Sequence changes in a helical minibinder against a bacterial 4-hydroxy-4-methyl-2-oxoglutarate aldolase

The target site poses a mixed chemical problem. It is built mostly from loops, and its exposed hydrophobic side chains lie among polar groups, an acid, a lysine and open stretches of backbone. A binder must cover the greasy parts without leaving the polar ones unpaired. The target was 4-hydroxy-4-methyl-2-oxoglutarate aldolase, and the binder was a 70-residue minibinder. All structures and binding outcomes given here were computed by a structure prediction model; none was measured.

Target sequence: MYNFSVPDICDEFSDIQIGDLFLNSYGSKNKFFGQIHTAKCEHSNSIVKELVNEHGEGKVLLIEHAGSELCSMVGDQIAQKAYENKWNGILTNGCIRDVEIIQNIDMGVYAQNTYPKKTDKSVGIGKKDVPIKLGSVEINPGDWIYIDSNGWIISKKKLEL
Starting binder sequence: MSFNVRFANAMERAARDGYFEFELAMDALDRMIEESGEGDEEKKELIHSARMPMSIFMRQVKRELDALRQ

This is the structural model for those sequences.
Amino acid sequence: MYNFSVPDICDEFSDIQIGDLFLNSYGSKNKFFGQIHTAKCEHSNSIVKELVNEHGEGKVLLIEHAGSELCSMVGDQIAQKAYENKWNGILTNGCIRDVEIIQNIDMGVYAQNTYPKKTDKSVGIGKKDVPIKLGSVEINPGDWIYIDSNGWIISKKKLEL
Amino acid sequence: MSFNVRFANAMERAARDGYFEFELAMDALDRMIEESGEGDEEKKELIHSARMPMSIFMRQVKRELDALRQ
């Protein structure tokens, strides 16, 4: 199923965006793809909790941390719930925590760094299924992401691999 | 845990922390452009030009440290 490489995709396809944000792999899977659902969180990750409780088979959740506060967007409970609901992976430009637990979850989890403090749930909920930006790349819900150890790309449609 | 692994973990943590600060600065520049209302593609391209090499550098650092862990 995951018999692709991001470099090969970049060689073969021209109608794609190449990610310019370095992300570290924290889950047990570092190669995966799927149709994108988005979350945009300035302060609270409450919308992320809502999304991972939905059925996510074949999908990848991309989380833009749009605020400047240091906090984690994803911990072990969110990652475990996403796995239980069949999400292929989670990516964020923000931080995560509980990485010793997350590394044993059979799912993709990419983030920019770790931070031990969680969000303040009393401030807003966030937005789901809206356009987001990771690095310089603008991403719409329903786009497709392909990621491996070489980087990540965004396509408006599922690629024929 | 071997010294190579402990050193690689410490160096990788330092690199990730520095990269995180770089990205916070780039996000602030993105917000500056958005708040201006100008939609200035030249400045967006400058930010992209800074991000892409830093992303490549970080990936190379990770490869070097993973090799040290072996």
């Amino acid at each position: 199923m995951y018999n692709f490489s991001v470099p090969d995709i970049c060689d073969e396809f021209s109608d794609i965006q190449i990610g310019d944000l370095f992300l570290n792999s924290y889950g047990s899977k570092n190669k995966f793809f799927g149709q994108i659902h988005t979350a945009k969180c300035e302060h609270s990750n409450s919308i992320v909790k809502e999304l991972v409780n939905e059925h996510g088979e074949g999908k990848v959740l991309l989380i833009e941390h749009a605020g400047s506060e240091l906090c984690s967007m994803v911990g072990d409970q969110i990652a475990q719930k996403a796995y239980e609901n069949k999400w292929n992976g989670i990516l964020t430009n923000g931080c995560i925590r509980d990485v010793e637990i997350i590394q044993n979850i059979d799912m993709g989890v990419y983030a920019q760094n770790t931070y031990p403090k969680k969000t303040d749930k009393s401030v807003g909920i966030g937005k789901k299924d809206v356009p987001i930006k990771l690095g310089s790349v603008e991403i719409n819900p329903g786009d497709w992401i392909y990621i491996d150890s070489n980087g990540w790309i965004i396509s408006k449609k599922k690629l024929e691999l | 845990m071997s010294f190579n692994v402990r050193f690689a973990n410490a160096m990788e943590r330092a690199a990730r922390d520095g990269y995180f600060e770089f990205e916070l600065a780039m996000d602030a520049l993105d917000r500056m452009i958005e708040e201006s209302g100008e939609g200035d593609e030249e400045k967006k391209e400058l930010i992209h030009s800074a991000r892409m090499p830093m992303s490549i550098f970080m990936r190379q650092v990770k490869r070097e440290l993973d090799a040290l862990r072996q």

On the target, Leu21, Phe22 and Leu70 supply hydrophobic surface, while Asp20, Asn24, Gln112, Asn113, Lys133 and Ser136 supply polar or charged groups. Two binder helices faced them in the starting design. From the first helix, Arg16 and Asp17 met Asn113, Tyr19 and Phe20 packed near Phe22 and Leu70, and Asp30 formed a salt bridge with Lys133. From the second, His48 and Arg51 addressed Asp20, Gly135 and Ser136, while Ser55, Met58 and Arg59 lay against Phe22.

The first variant carried Asp30 to Leu and Arg51 to Lys. It ranked lower, and the working design was kept. Asp30 had paired with the target's Lys133, and Arg51 had packed on Asp20 and Gly135 while hydrogen bonding to the backbone of Gly135 and to Ser136. Leucine cannot form a salt bridge, which may have contributed, but the variant's placement was too uncertain to show its contacts, and the two effects cannot be separated.

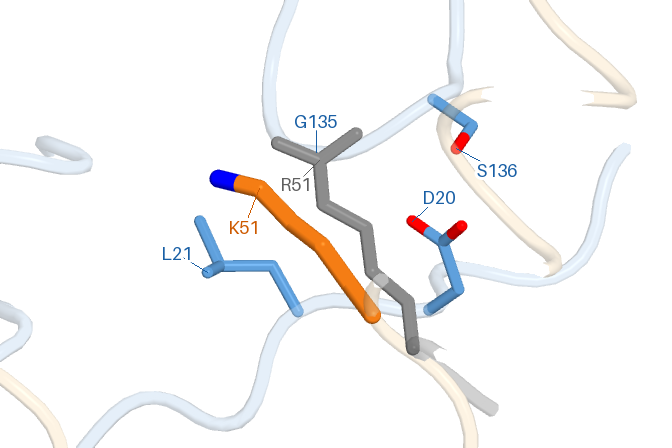
Binder Arg51 to Lys near target residues Asp20, Leu21, Gly135 and Ser136, with the old side chain gray, the new one orange and the target blue. Dashes in these pictures mark polar contacts in a single prediction; the text goes by what most predictions agree on, which may be fewer bonds.

The next variant combined Asp30 to Glu with Arg31 to Gln. Predicted binding was weaker, so neither substitution was carried forward. Glutamate keeps the negative charge that had faced Lys133, but it is longer, and that difference in size may have mattered. Arg31 had only grazed the target's Ala66. No reliable placement emerged for the new side chains, so the cause remains open.

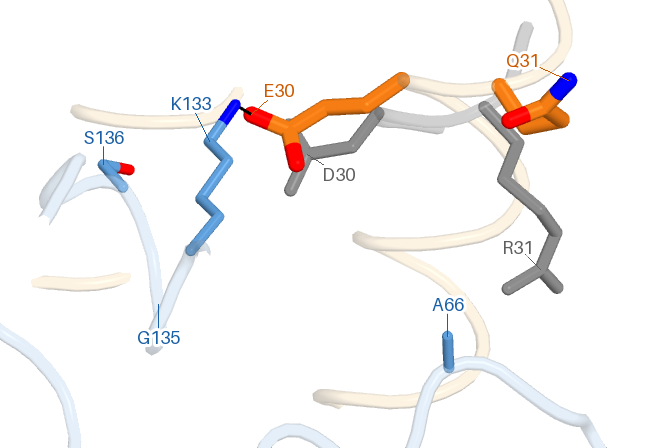
Binder Asp30 to Glu and Arg31 to Gln, with target residues Ala66, Lys133, Gly135 and Ser136.

Glu23 to Thr was then tried alone. It ranked far higher and became the working design. Glu23 had packed on the target's Leu21 and Gln112; Thr23 kept both contacts and added a hydrogen bond to Gln112. A small, uncharged side chain that is still polar probably suits this mixed spot better than an acid. The gain came despite the loss of some contacts elsewhere, including the hydrogen bond from Arg51 to the backbone of Gly135.

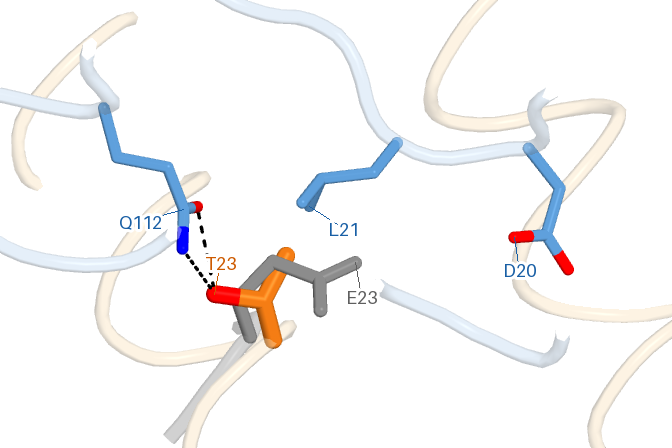
Binder Glu23 to Thr, with target residues Asp20, Leu21 and Gln112.

Arg51 to Ala, also made alone, ranked far lower and was dropped. In the working design Arg51 packed on the target's Asp20, Gly135 and Ser136 and hydrogen bonded to Ser136. Ala51 retained only the packing on Asp20. The likely reason is simple: alanine is too short and too nonpolar to replace what arginine did here.

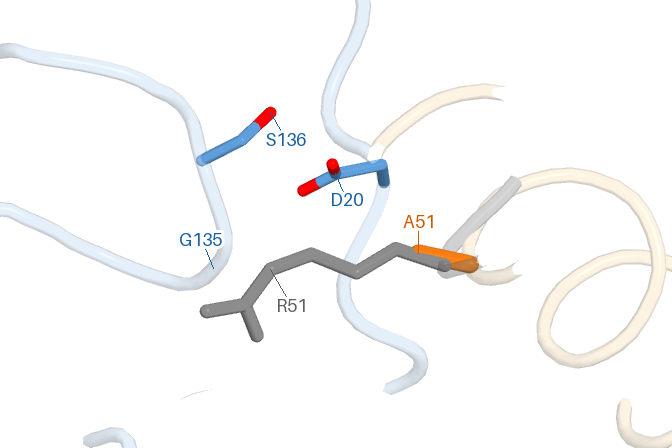
Binder Arg51 to Ala, with target residues Asp20, Gly135 and Ser136.

A paired variant, Thr23 to Ile with Asp30 to Asn, gave weaker predicted binding, and the working design stood. Ile23 still packed on the target's Leu21 and Gln112 but lost the hydrogen bond to Gln112, while Asn30 no longer held Lys133. Both substitutions removed a polar or charged interaction, which may explain the drop, though their shares cannot be told apart.

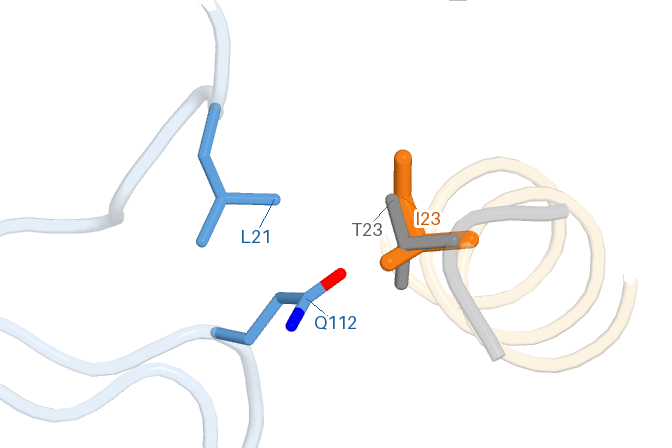
Binder Thr23 to Ile, with target residues Leu21 and Gln112.

Asp17 to Asn and Arg51 to Leu were introduced together. This variant ranked far lower and was set aside. Asp17 had hydrogen bonded to the target's Asn113, and Arg51 had served Asp20, Gly135 and Ser136. Leucine has no polar group with which to replace arginine's hydrogen bond, a probable part of the loss. The contribution of Asn17 is unknown, since the variant had no dependable pose.

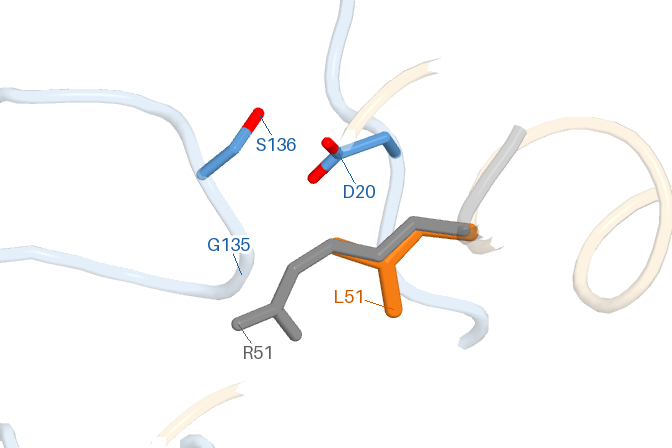
Binder Arg51 to Leu, with target residues Asp20, Gly135 and Ser136.

With Ser55 to Val, predicted binding was essentially unchanged, and the working design kept its serine. Ser55 had packed on the target's Asp20 and Phe22; Val55 did the same and also reached Leu21. The extra hydrophobic contact may have been offset by the packing that His48 lost on Asp20.

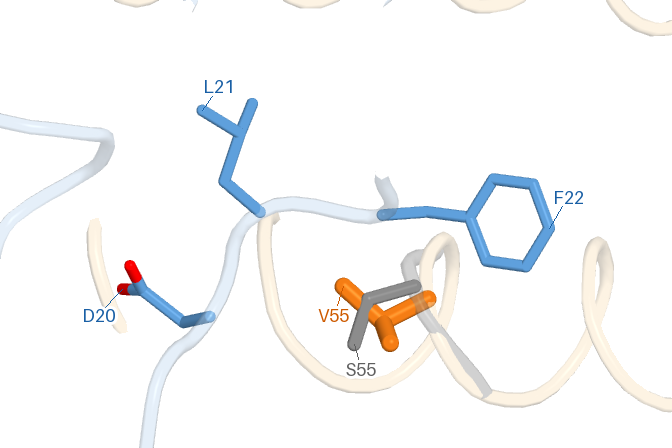
Binder Ser55 to Val, with target residues Asp20, Leu21 and Phe22.

Two prolines came next, Asp27 to Pro and Glu34 to Pro, both in the first helix. The variant ranked far lower and was not adopted. The original side chains had lain only at the margin of the site, near the target's Asn93 and Lys133, so lost contacts are a poor explanation. Proline disrupts helices, and damage to the helix itself is the more plausible cause.

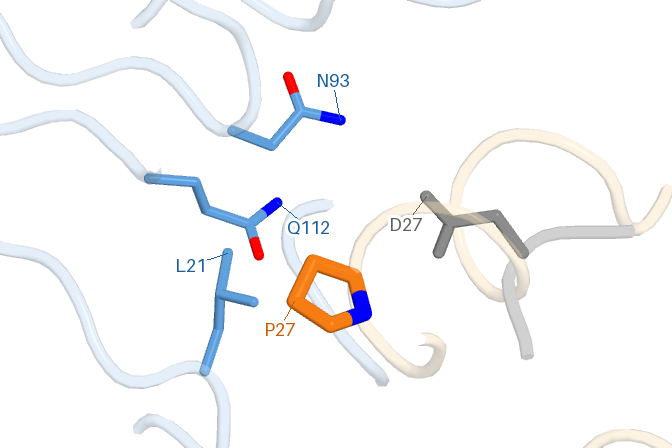
Binder Asp27 to Pro, with target residues Leu21, Asn93 and Gln112.

Tyr19 to His was tested alone. Predicted binding was reduced, and tyrosine was retained. Tyr19 had packed on the target's Leu21 and Phe22 and hydrogen bonded to the backbone of Phe22. His19 kept only the packing on Phe22. Histidine's smaller, more polar ring is presumably a poorer match for this hydrophobic patch.

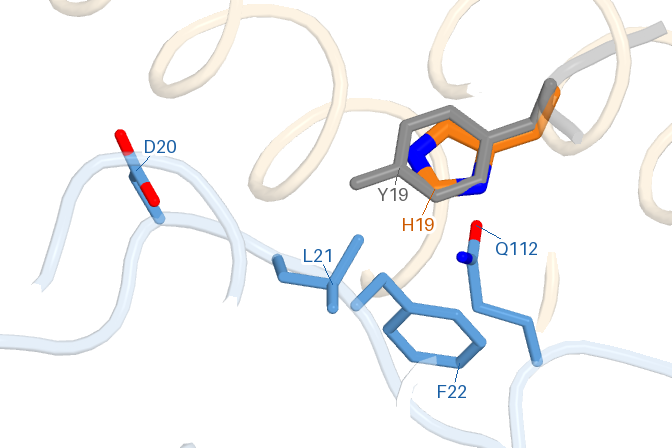
Binder Tyr19 to His, with target residues Asp20, Leu21, Phe22 and Gln112.

Another variant joined Arg6 to Gln with Thr23 to Glu, the latter restoring the starting residue at that position. It ranked far lower, leaving the working design in place. Arg6 had no stable contact with the target, whereas Thr23 packed on Leu21 and Gln112 and hydrogen bonded to Gln112. The return of an acid at position 23 is a reasonable suspect, but the pose was unreliable and the pairing leaves some doubt.

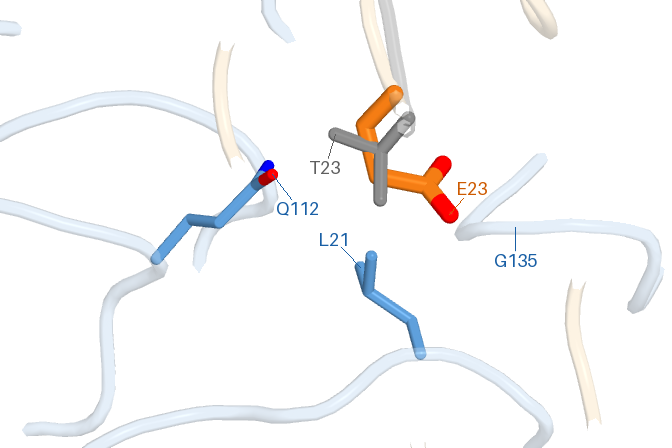
Binder Thr23 to Glu, with target residues Leu21, Gln112 and Gly135.

Arg31 to Pro ranked lower, and arginine stayed. Arg31 had made only marginal contact with the target's Ala66, and Pro31 made no lasting one. A new salt bridge from binder Lys44 to the target's Glu138 did not compensate. As proline is a poor helix residue, strain within the first helix is the likeliest explanation.

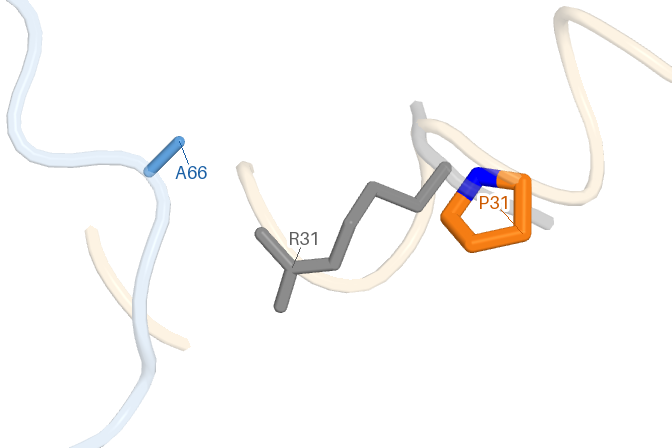
Binder Arg31 to Pro, with target residue Ala66.

Met32 to Glu left predicted binding about the same, and it was not carried forward. Neither side chain had a steady contact with the target, which fits the flat result. Small shifts appeared elsewhere: His48 gained a hydrogen bond to Ser136 but lost its packing on Asp20, and Ser55 lost its packing on Phe22.

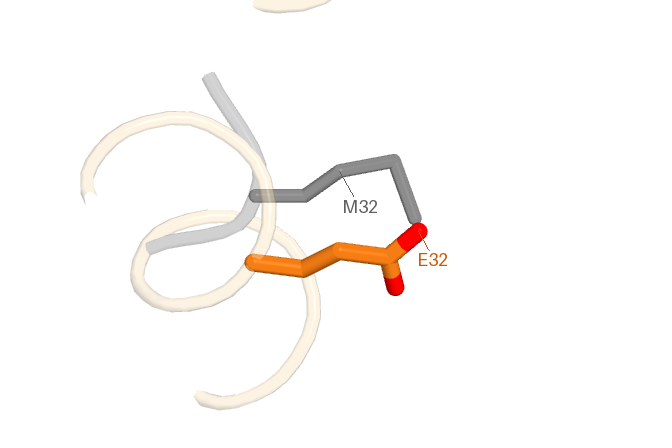
Binder Met32 to Glu, with no target residue close enough to be drawn.

The next pair was Arg16 to Tyr and Tyr19 to Phe. Predicted binding was weaker, and both original residues were kept. Tyr16 packed on the target's Phe22 and Asn24 and hydrogen bonded to Asn24, but it gave up Arg16's contacts with Asn113. Phe19 still packed on Leu21 and Phe22, yet without a hydroxyl it could not keep the hydrogen bond to the backbone of Phe22. That loss may have contributed, though the pair hides each residue's share.

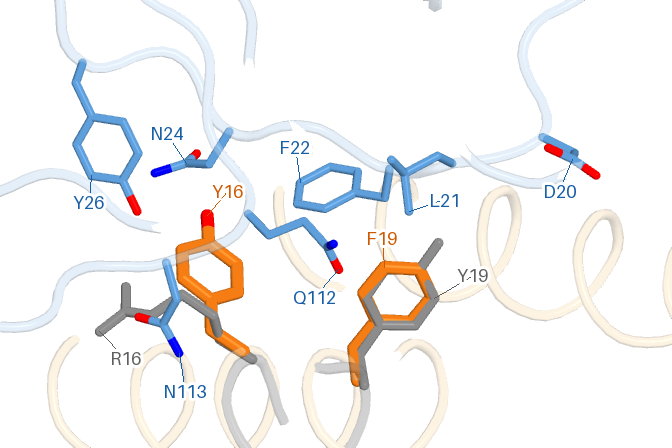
Binder Arg16 to Tyr and Tyr19 to Phe, with target residues Asp20, Leu21, Phe22, Asn24, Tyr26, Gln112 and Asn113.

His48 to Asn and Met58 to Lys were then made together. The variant ranked lower and was discarded. Asn48 lost the hydrogen bond and packing that His48 had made with the target's Asp20, keeping only contact with Ser136. Lys58 still packed on Phe22, but a charged side chain is probably less suited than methionine to that hydrophobic surface. Which substitution did more is not resolved.

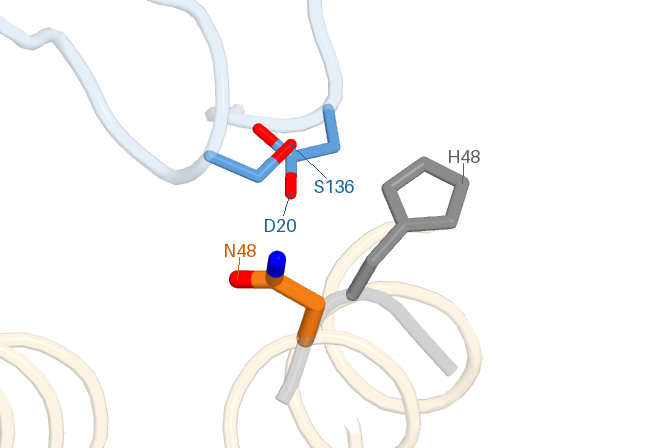
Binder His48 to Asn, with target residues Asp20 and Ser136.

Arg16 to Leu and Phe20 to Met followed as a pair. This variant ranked far higher and replaced the working design. Leu16 packed on the target's Asn24 and kept a hydrogen bond to Asn113 through its own backbone, in place of the one from arginine's side chain. Met20 packed on Cys95, Gln112 and Asn113, giving up Phe20's contact with Leu70. Uncharged, flexible side chains may fit this surface more easily, but the gain belongs to the pair.

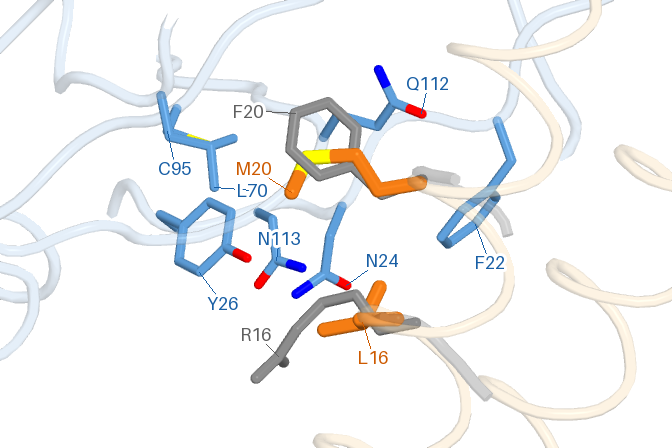
Binder Arg16 to Leu and Phe20 to Met, with target residues Phe22, Asn24, Tyr26, Leu70, Cys95, Gln112 and Asn113.

Met20 to Tyr was combined with Met58 to Pro. Predicted binding was far weaker, and the working design was unchanged. Tyr20 regained contact with the target's Leu70 but lost Asn113, and Leu16 lost its backbone hydrogen bond to Asn113. Pro58 still touched Phe22. A proline within the second helix is a likely source of harm, although the bulkier Tyr20 cannot be cleared.

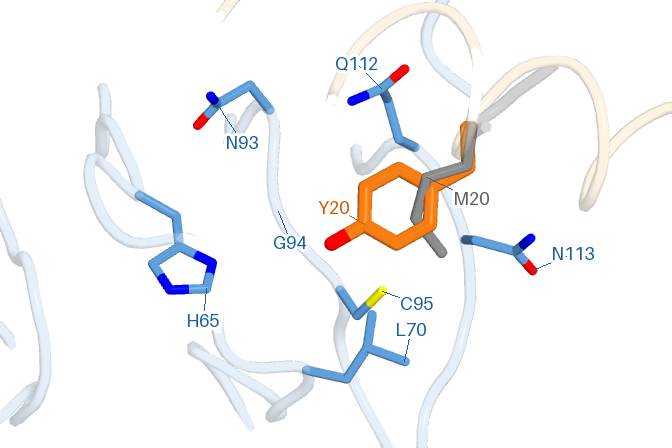
Binder Met20 to Tyr, with target residues His65, Leu70, Asn93, Gly94, Cys95, Gln112 and Asn113.

Lys62 to Phe was a single substitution. It ranked far lower, and lysine was retained. Lys62 had packed on the target's Phe22 while hydrogen bonding to Asn24. Phenylalanine could offer ring-to-ring packing but no hydrogen bond, which may be why it failed to substitute; the uncertain pose prevents a closer account.

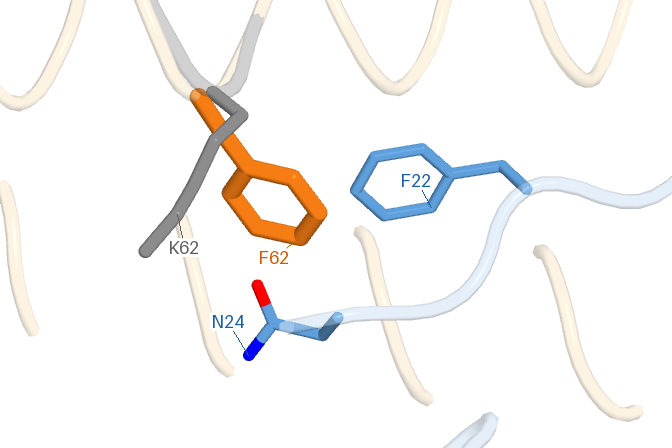
Binder Lys62 to Phe, with target residues Phe22 and Asn24.

Glu34 to Asn and His48 to Arg were also tried together. The variant ranked higher and was carried forward. Glu34 had only skirted the target's Lys133, and Asn34 made no steady contact. Arg48 packed on Ser136 but gave up His48's hydrogen bond and packing with Asp20. These contacts do not explain the improvement, and neither substitution can be credited alone.

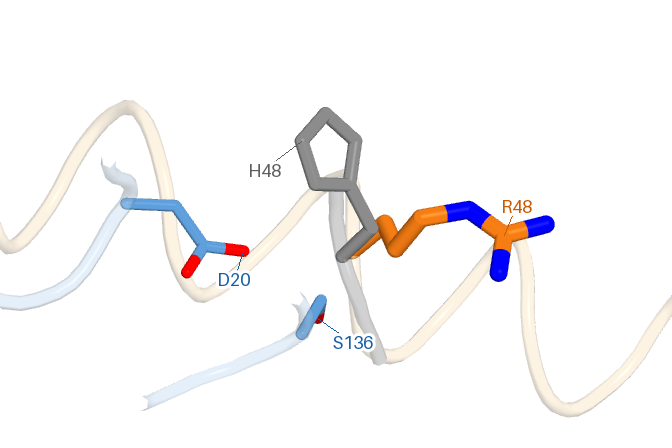
Binder His48 to Arg, with target residues Asp20 and Ser136.

This became the overall best design, and it ranked far higher than the starting one. It differs from the start by Arg16 to Leu, Phe20 to Met, Glu23 to Thr, Glu34 to Asn and His48 to Arg.

Final binder sequence: MSFNVRFANAMERAALDGYMEFTLAMDALDRMINESGEGDEEKKELIRSARMPMSIFMRQVKRELDALRQ

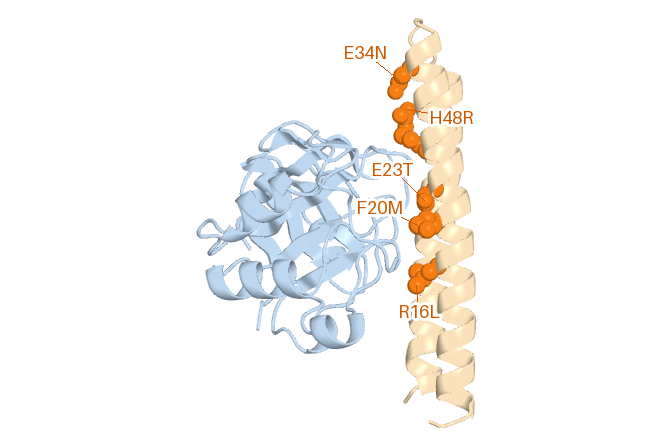
The whole final complex, with the target pale blue, the binder pale orange and the side chains that differ from the start shown as orange spheres.

Taken together, the predictions favor a binder that covers the target's Leu21 and Phe22 while satisfying the polar groups around them. Position 19 favors tyrosine, which combines an aromatic ring with a hydrogen bond to the backbone of Phe22. Position 23 favors threonine: small, uncharged and able to hydrogen bond to Gln112. Position 51 favors arginine, since alanine alone was far worse and the variants with lysine or leucine also fell. Position 62 favors lysine, which serves both Phe22 and Asn24.

Other preferences are less certain because substitutions came together. Aspartate at position 30, opposite Lys133, was part of every better design, and the variants with leucine, glutamate or asparagine there all ranked lower. Leucine at 16 and methionine at 20 are supported as a pair, as is arginine at 48 with asparagine at 34. Methionine at 58 looks preferable to lysine or proline, while position 55 tolerates serine or valine. Asp17 and Arg59 keep useful polar contacts in the final model, but Asp17 was tested only alongside another change and Arg59 not at all.

The predictions advise against proline within either helix, against an acid at position 23, and against trading a side chain that both packs and hydrogen bonds for one that only packs.